# A nanobody against the small subunit of exodeoxyribonuclease 7

The target is the small subunit of exodeoxyribonuclease 7 from Clostridium bornimense, part of a bacterial enzyme that degrades single-stranded DNA.

Target sequence: MKDFEKKSVALEQIVKNLEDENLTLDKAMKEYEKGVFLAKELMDMLDTAESKINVLTSQGEKKFIDEEEEL

The binder is a nanobody with this starting sequence: QVQLVESGGGLVQAGGSLRLSCAASGSVSNILSTGWYRQAPGKQRELVAVIFRYLSNIYADSVEGRSTISSDNAKNTVYLQLSSLKPEDTAVYYCNAFKYYPDDDDDDDDYWGQGTQVTVSS

The predicted pose of the binder on its target:
Amino acid sequence: MKDFEKKSVALEQIVKNLEDENLTLDKAMKEYEKGVFLAKELMDMLDTAESKINVLTSQGEKKFIDEEEEL
Amino acid sequence: QVQLVESGGGLVQAGGSLRLSCAASGSVSNILSTGWYRQAPGKQRELVAVIFRYLSNIYADSVEGRSTISSDNAKNTVYLQLSSLKPEDTAVYYCNAFKYYPDDDDDDDDYWGQGTQVTVSS
Repeated sequence: MKDFEKKSVALEQIVKNLEDENLTLDKAMKEYEKGVFLAKELMDMLDTAESKINVLTSQGEKKFIDEEEEL
Repeated sequence: QVQLVESGGGLVQAGGSLRLSCAASGSVSNILSTGWYRQAPGKQRELVAVIFRYLSNIYADSVEGRSTISSDNAKNTVYLQLSSLKPEDTAVYYCNAFKYYPDDDDDDDDYWGQGTQVTVSS
């Protein structure tokens, strides 16, 4: 189940964890990998939303009813 | 769950080479890194080499220039080639897979194999 807000909060926590002065290099690299994974997922969600908006704009009408499948 | 099986360890003379293999099975999706760690008696476990999904591979200074980590994704297997082996390389070598569960409360786990002994004689 996608949840943009939930994943945004998780990404914020990952960034906070990376600021920990006691983090070993190994743990830091693993935490960074999680961050890249989530950032990619969030960007894909935004790209999908942008594509849907572009289709609606090119057609001259709004089709908000179909957006539930995207969410 | 992920199961990891190491192989390729053994006894080798200094200057020799070994190729370690780590075969992964089970739920292998969203493994973000696979790596090799080693532990000699009386020492803490230390990183040897890690292959990442997004970052460049990393190597401990002690093996840089004489080791190569690589993967065969079709076989879910990661390899560590060690050359110019030294007695100081004697240790149990463990495979680690780091799995991320983004849809399960941002959880993650490290999975470890049973280890394979590498012994380098002088």

The site is helical. Its main stretch runs from target D26 to E41, mixing charged side chains with M29, Y32, V36, F37 and L38, while K6, K7 and A10 contribute from nearer the N-terminus.

All structures and binding outcomes here come from a prediction model, not from measurement. Each variant is compared with the parent sequence, the best design so far. Changes are always in the binder, and numbering is sequential along each chain, with no antibody scheme.

## CDR2 and its neighbours along the main helix

The first variant is F52R+Y54D, in CDR2. F52 rests on target M29 and E33, while Y54 lies against E33, V36 and F37 and makes a backbone hydrogen bond to E33. Per the model, the pair probably boosts affinity, and it becomes the parent sequence. R52 sits against target E33, D54 forms a salt bridge with K40, and binder S33 gains a hydrogen bond to E33, although binder N30 leaves target F37. Matching the local charges plausibly outweighs the lost aromatic packing, but neither change can be credited alone.

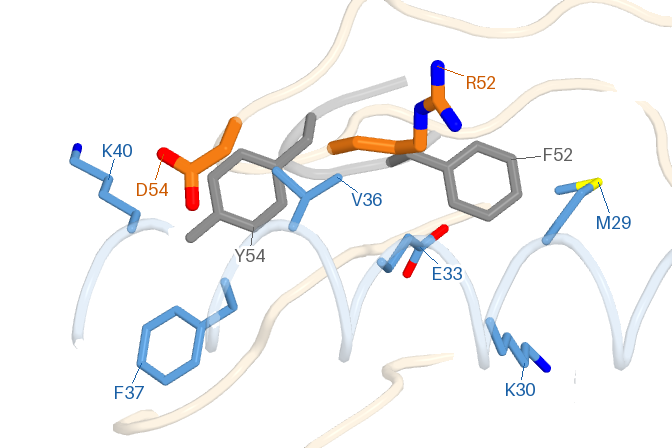
F52R+Y54D near target M29, E33, V36, F37 and K40, with old side chains gray, new ones orange and target residues blue. In every panel, a dashed line is a polar contact in that particular model; the discussion ignores those that don't recur across predictions.

D54N+P102H alters the aspartate paired with target K40 and a CDR3 proline resting on F37. Bottom line: much poorer predicted binding. N54 only grazes the target. H102 keeps F37 and hydrogen-bonds to K7, but binder D103 loses its salt bridge to K7, and binder N96 its hydrogen bond to K30. Giving up two ion pairs is a likely cost.

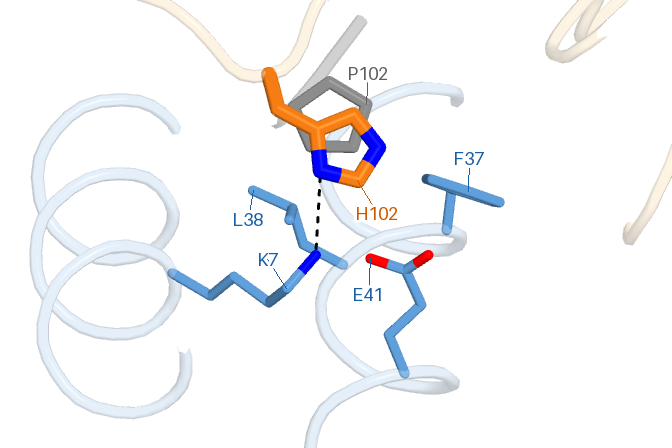
P102H beside target K7, F37, L38 and E41.

S33T+L55F changes the CDR1 serine bonded to target E33 and the CDR2 leucine lying across Y32, E33 and V36. It would seem that this leaves predicted affinity lower. F55 touches the same residues, but T33 meets target E33 without the hydrogen bond, and binder D54 now sits close to that like-charged glutamate. The extra bulk may disturb the polar arrangement there.

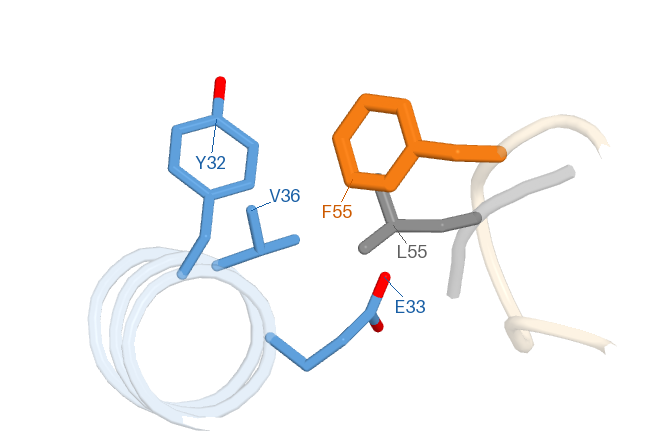
L55F against target Y32, E33 and V36.

## CDR3 and the K30, K34 and F37 surface

In Y100S+D110E, both positions are in CDR3: Y100 covers target K34 and F37, and D110 forms a salt bridge with K30. The model expects affinity to fall sharply. It cannot place this variant reliably, so there are no new contacts to read. Serine lacks the ring's packing surface, and the longer glutamate may suit K30 less well.

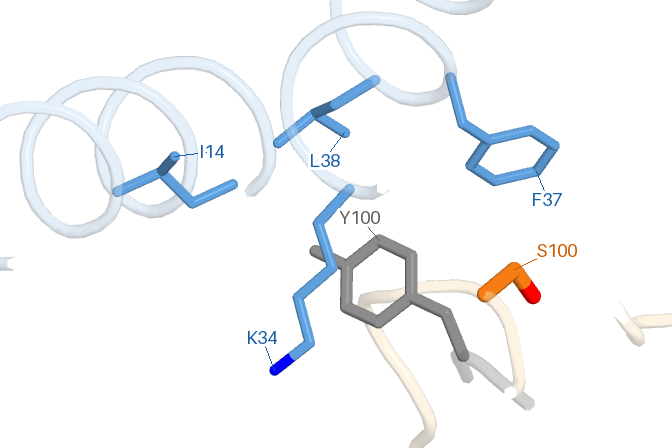
Y100S with target I14, K34, F37 and L38.

D54Q+F98E replaces the partner of target K40 and the CDR3 ring lying on K30 and K34. The computed verdict is much poorer binding, and no dependable complex emerges. An acid beside two lysines looks attractive, but F98 presumably uses their hydrocarbon stems, which glutamate would cover poorly. Position 54 also loses its charge again.

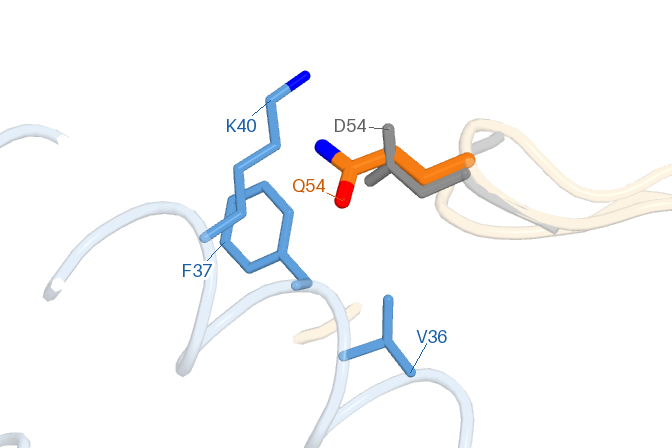
D54Q overlaid on the parent's pose, near target V36, F37 and K40.

Y100A+D110N returns to the tyrosine on target K34 and F37 and the aspartate paired with K30. Predicted affinity appears to end up far lower. A100 makes no lasting contact, while N110 hydrogen-bonds to K30 but cannot form a salt bridge. Lost packing, lost charge or both could be responsible.

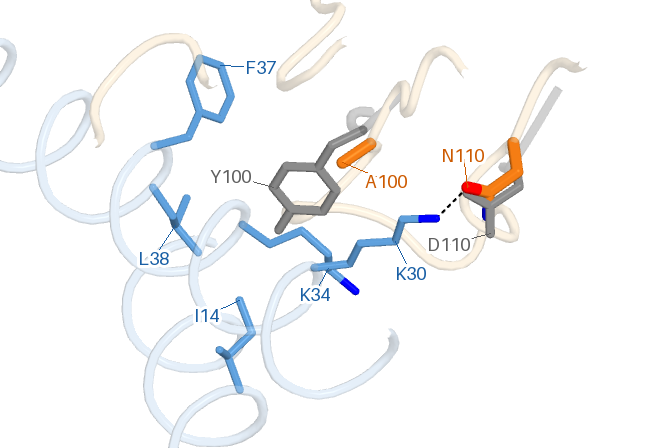
Y100A+D110N near target I14, K30, K34, F37 and L38.

L32I+D110Y alters the CDR1 leucine nestled against target E33, K34 and F37, along with that same aspartate at K30. Per the model, affinity probably drops steeply. The binding geometry is unresolved. Tyrosine puts neutral bulk where an ion pair was, and isoleucine's branching may also matter.

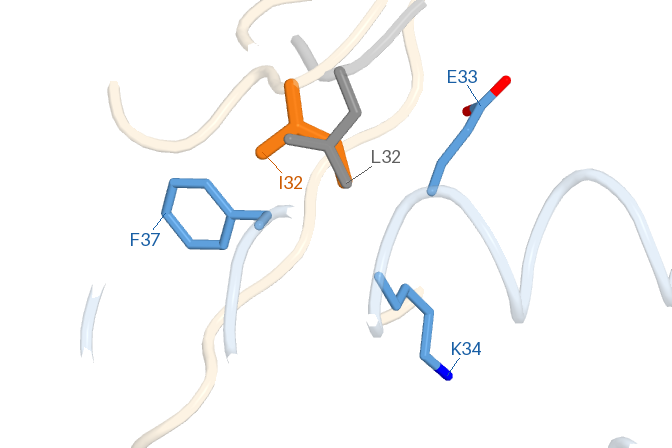
L32I beside target E33, K34 and F37.

N96Q+P102F changes two CDR3 residues, one hydrogen-bonded to target K30 and the other resting on F37. Bottom line: poorer binding in the prediction. Q96 scarcely reaches K30. F102 lies on target K6, K7 and L38 instead of F37, and binder D103 loses its salt bridge to K7. That bridge has now gone in both variants replacing the proline, which suggests P102 helps position the loop.

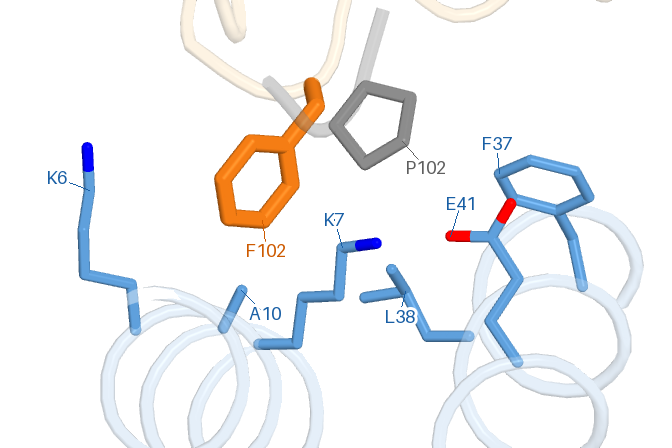
P102F among target K6, K7, A10, F37, L38 and E41.

## CDR1 and the loops around target E33 and K34

L32E+Y100E changes two residues that both lie on target K34 and F37, with L32 also touching E33. It would seem that this leaves modelled affinity far lower, with no trustworthy placement of the binder. The likely problem is two charges against the face of F37, with binder E32 also close to the target's acidic E33.

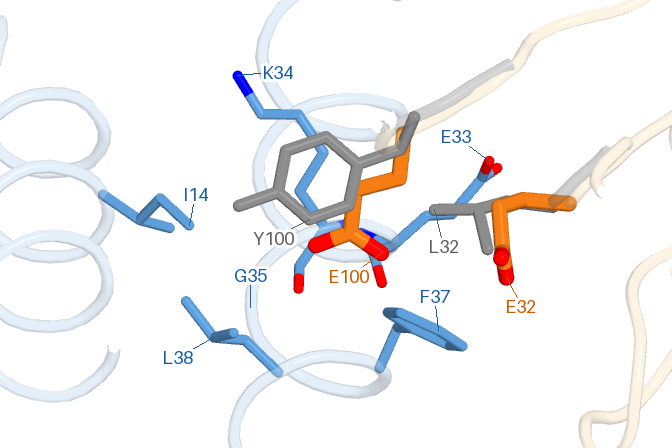
L32E+Y100E overlaid on the parent's pose, near target E33, K34, F37 and L38.

L32I+F98L alters the leucine on target E33, K34 and F37 and the ring on K30 and K34. The model suggests that affinity falls. Both replacements keep those partners, and binder R52 even gains a salt bridge to E33, so the contacts do not readily explain the loss. Shape may matter beyond hydrophobicity. Since I32 can be accommodated here, D110Y looks the likelier source of the earlier severe drop.

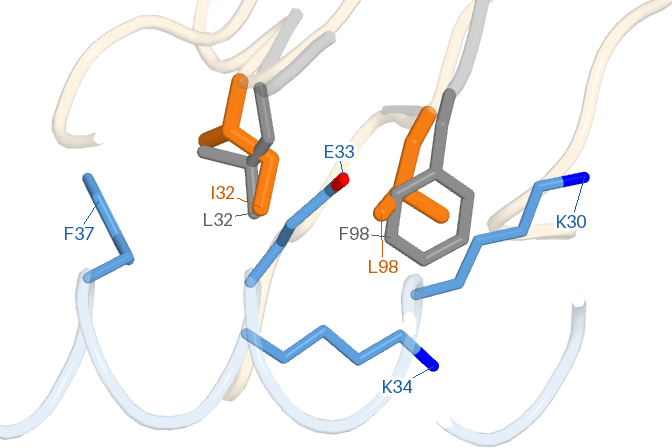
L32I+F98L against target K30, E33, K34 and F37.

S33N+R52Q changes two residues that meet target E33, the serine through a hydrogen bond and the arginine through packing. The predicted result is much poorer binding, and the model settles on no convincing complex. Both replacements are polar, but asparagine may be too large for the serine's place, and glutamine removes a positive charge beside the glutamate.

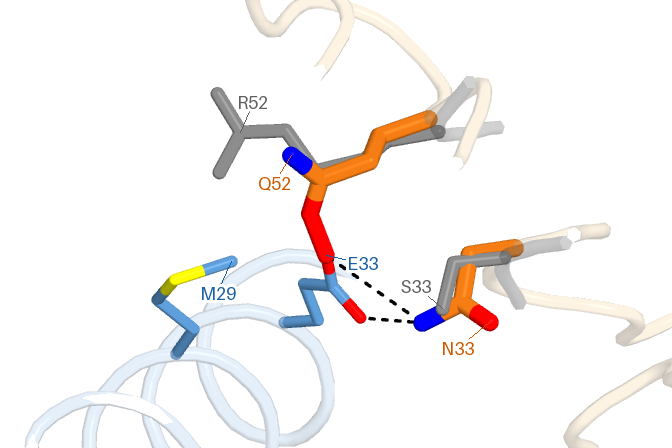
S33N+R52Q near target M29 and E33.

L32D+L55K replaces the leucine on target E33, K34 and F37 and the one on Y32, E33 and V36. Computed affinity appears to finish far lower. How this variant would dock is uncertain. Although each new charge has an opposite charge nearby, both leucines probably serve mainly to cover nonpolar surface.

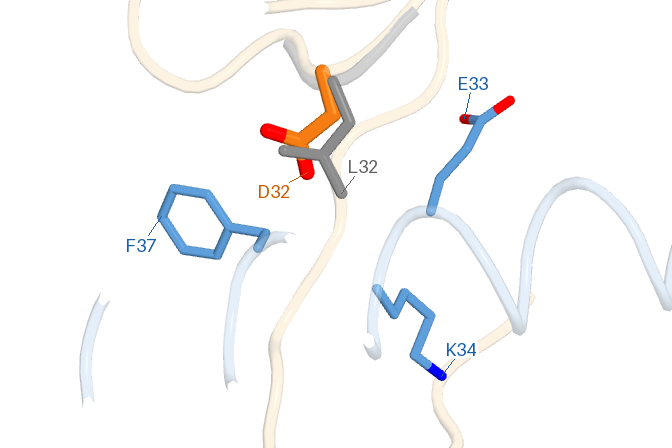
L32D overlaid on the parent's pose, beside target E33, K34 and F37.

S33G+R52L revisits the serine bonded to target E33 and the arginine lying against it. Per the model, affinity probably falls a long way, and again no reliable arrangement is found. Glycine has no hydroxyl and leucine no charge, so target E33 would be left without either polar neighbour.

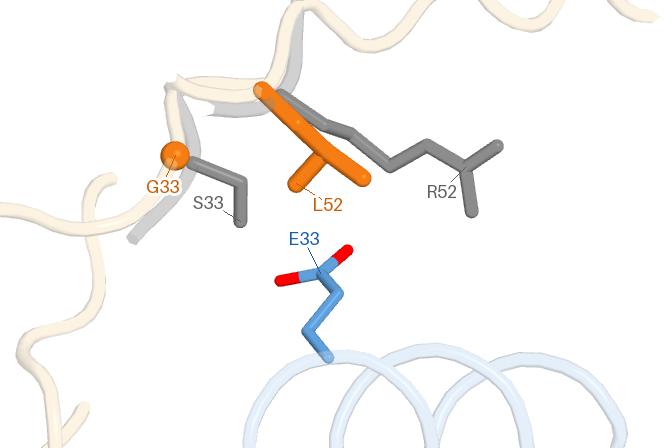
S33G+R52L overlaid on the parent's pose, with target E33.

F98Y+D108N alters the ring on target K30 and K34 and a CDR3 aspartate that pairs with K34 while sitting near the like-charged E31. Bottom line: much poorer predicted binding. Y98 keeps only K30, N108 hardly meets K34, and binder D103 loses its bridge to K7. Weakening two contacts with K34 apparently outweighs any relief of repulsion from E31.

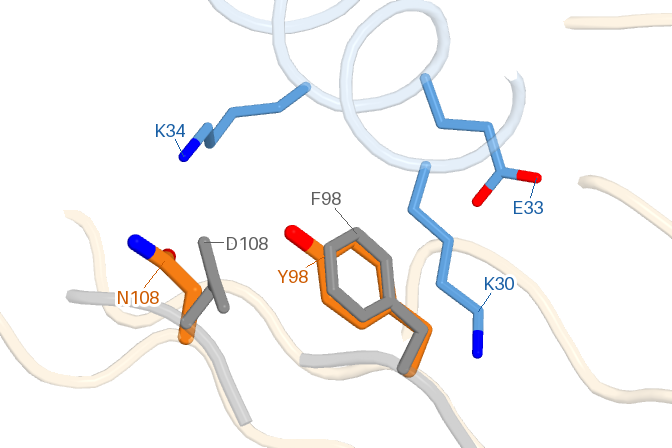
F98Y+D108N near target K30, E33 and K34.

L32V+R52Q changes the leucine on target E33, K34 and F37 and the arginine against E33. It would seem that this leaves predicted affinity far lower. The model offers no secure geometry, but valine's shorter reach and the missing positive charge are both plausible causes.

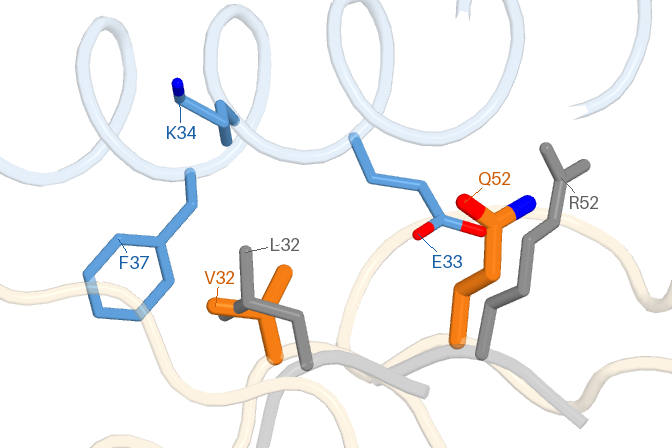
L32V+R52Q beside target E33, K34 and F37.

## The rim of the interface

I58K+D107S changes a CDR2 isoleucine touching target M29 and a CDR3 aspartate with no persistent contact. Per the model, the pair probably boosts affinity, and it becomes the parent sequence. K58 still lies on M29, and S107 stays clear of the target. Binder Y37 gains a hydrogen bond to target K30, and binder Y100 reaches L38. The benefit may be indirect, perhaps from reducing charge crowding in the aspartate-rich CDR3.

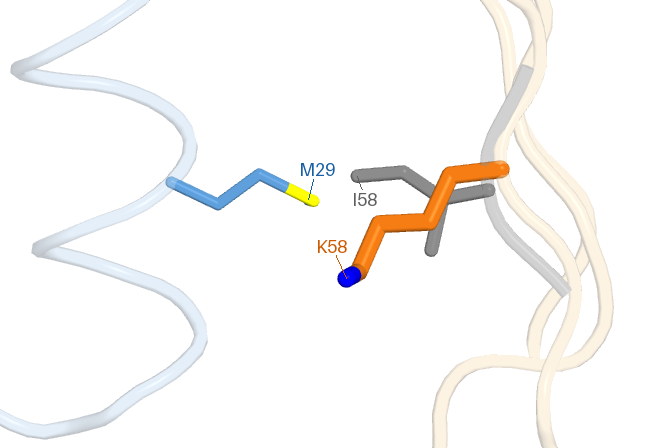
I58K beside target M29.

V28I+N30G alters two CDR1 residues, neither in regular contact with the target. Bottom line: predicted binding is essentially unaffected, and the parent sequence stays. The replacements make no lasting contact either, which fits their lying outside the interface.

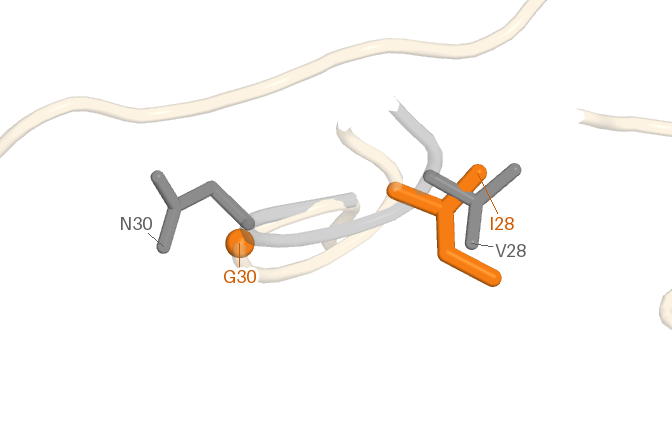
V28I+N30G, with no target residue close enough to be drawn.

T34V+D106G changes a CDR1 threonine with no stable target contact and a CDR3 aspartate that only brushes target A10 and L38. It would seem that this leaves predicted affinity higher, and both changes are kept. Neither new residue engages the target, and binder K58 leaves M29, so the contacts do not explain the gain. Removing an unpaired charge near nonpolar residues, or easing the loop's conformation, might help.

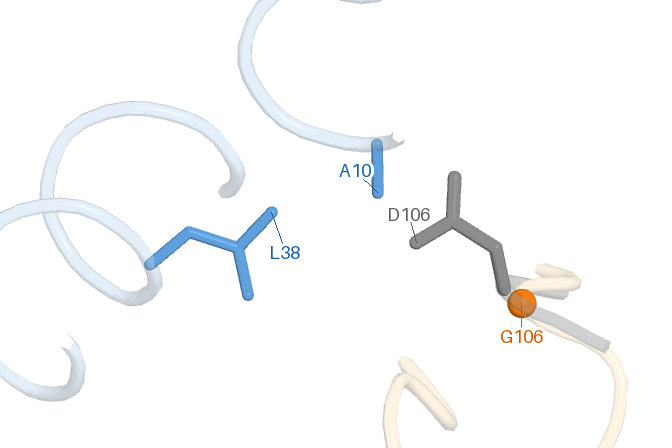
D106G near target A10 and L38.

## What this target wants

The best design carries T34V+F52R+Y54D+I58K+D106G+D107S. It is predicted to bind far better than the start, with a confidently modelled interface.

Its sequence is: QVQLVESGGGLVQAGGSLRLSCAASGSVSNILSVGWYRQAPGKQRELVAVIRRDLSNKYADSVEGRSTISSDNAKNTVYLQLSSLKPEDTAVYYCNAFKYYPDDDGSDDDYWGQGTQVTVSS

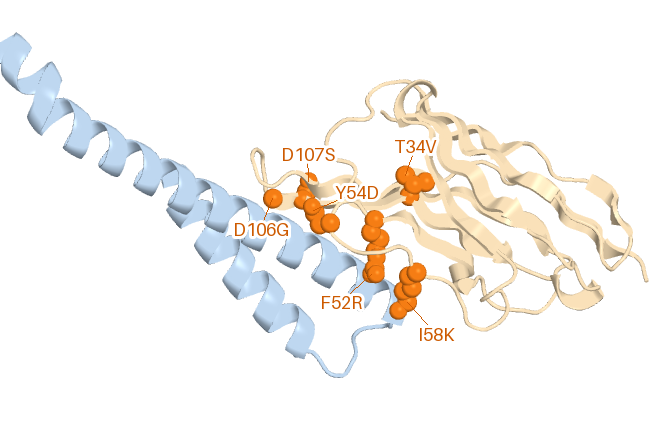
The whole final complex, with the target pale blue, the binder pale orange and side chains that differ from the start as orange spheres.

Because changes came in pairs, the preferences at single positions are inferences. The predictions favor a nonpolar core: binder L32, F98 and Y100 over target K30, K34, F37 and L38, with L55 on target Y32 and V36. Leucines at 32 and 55, phenylalanine at 98, tyrosine at 100 and proline at 102 are the choices to keep.

Around that core, they favor acids paired with the target's lysines: binder D54 with K40, D103 with K7, D108 with K34 and D110 with K30. Binder N96 adds a hydrogen bond to K30, and target E33 appears best served by the small hydroxyl side chain of binder S33 and the positive charge of R52.

The predictions argue against putting charges in the core, shrinking its side chains or neutralizing the paired aspartates, and even conservative swaps there fare worse. The room for change appears to lie at the rim, including binder positions 106 and 107, whose aspartates have no charged partner on the target.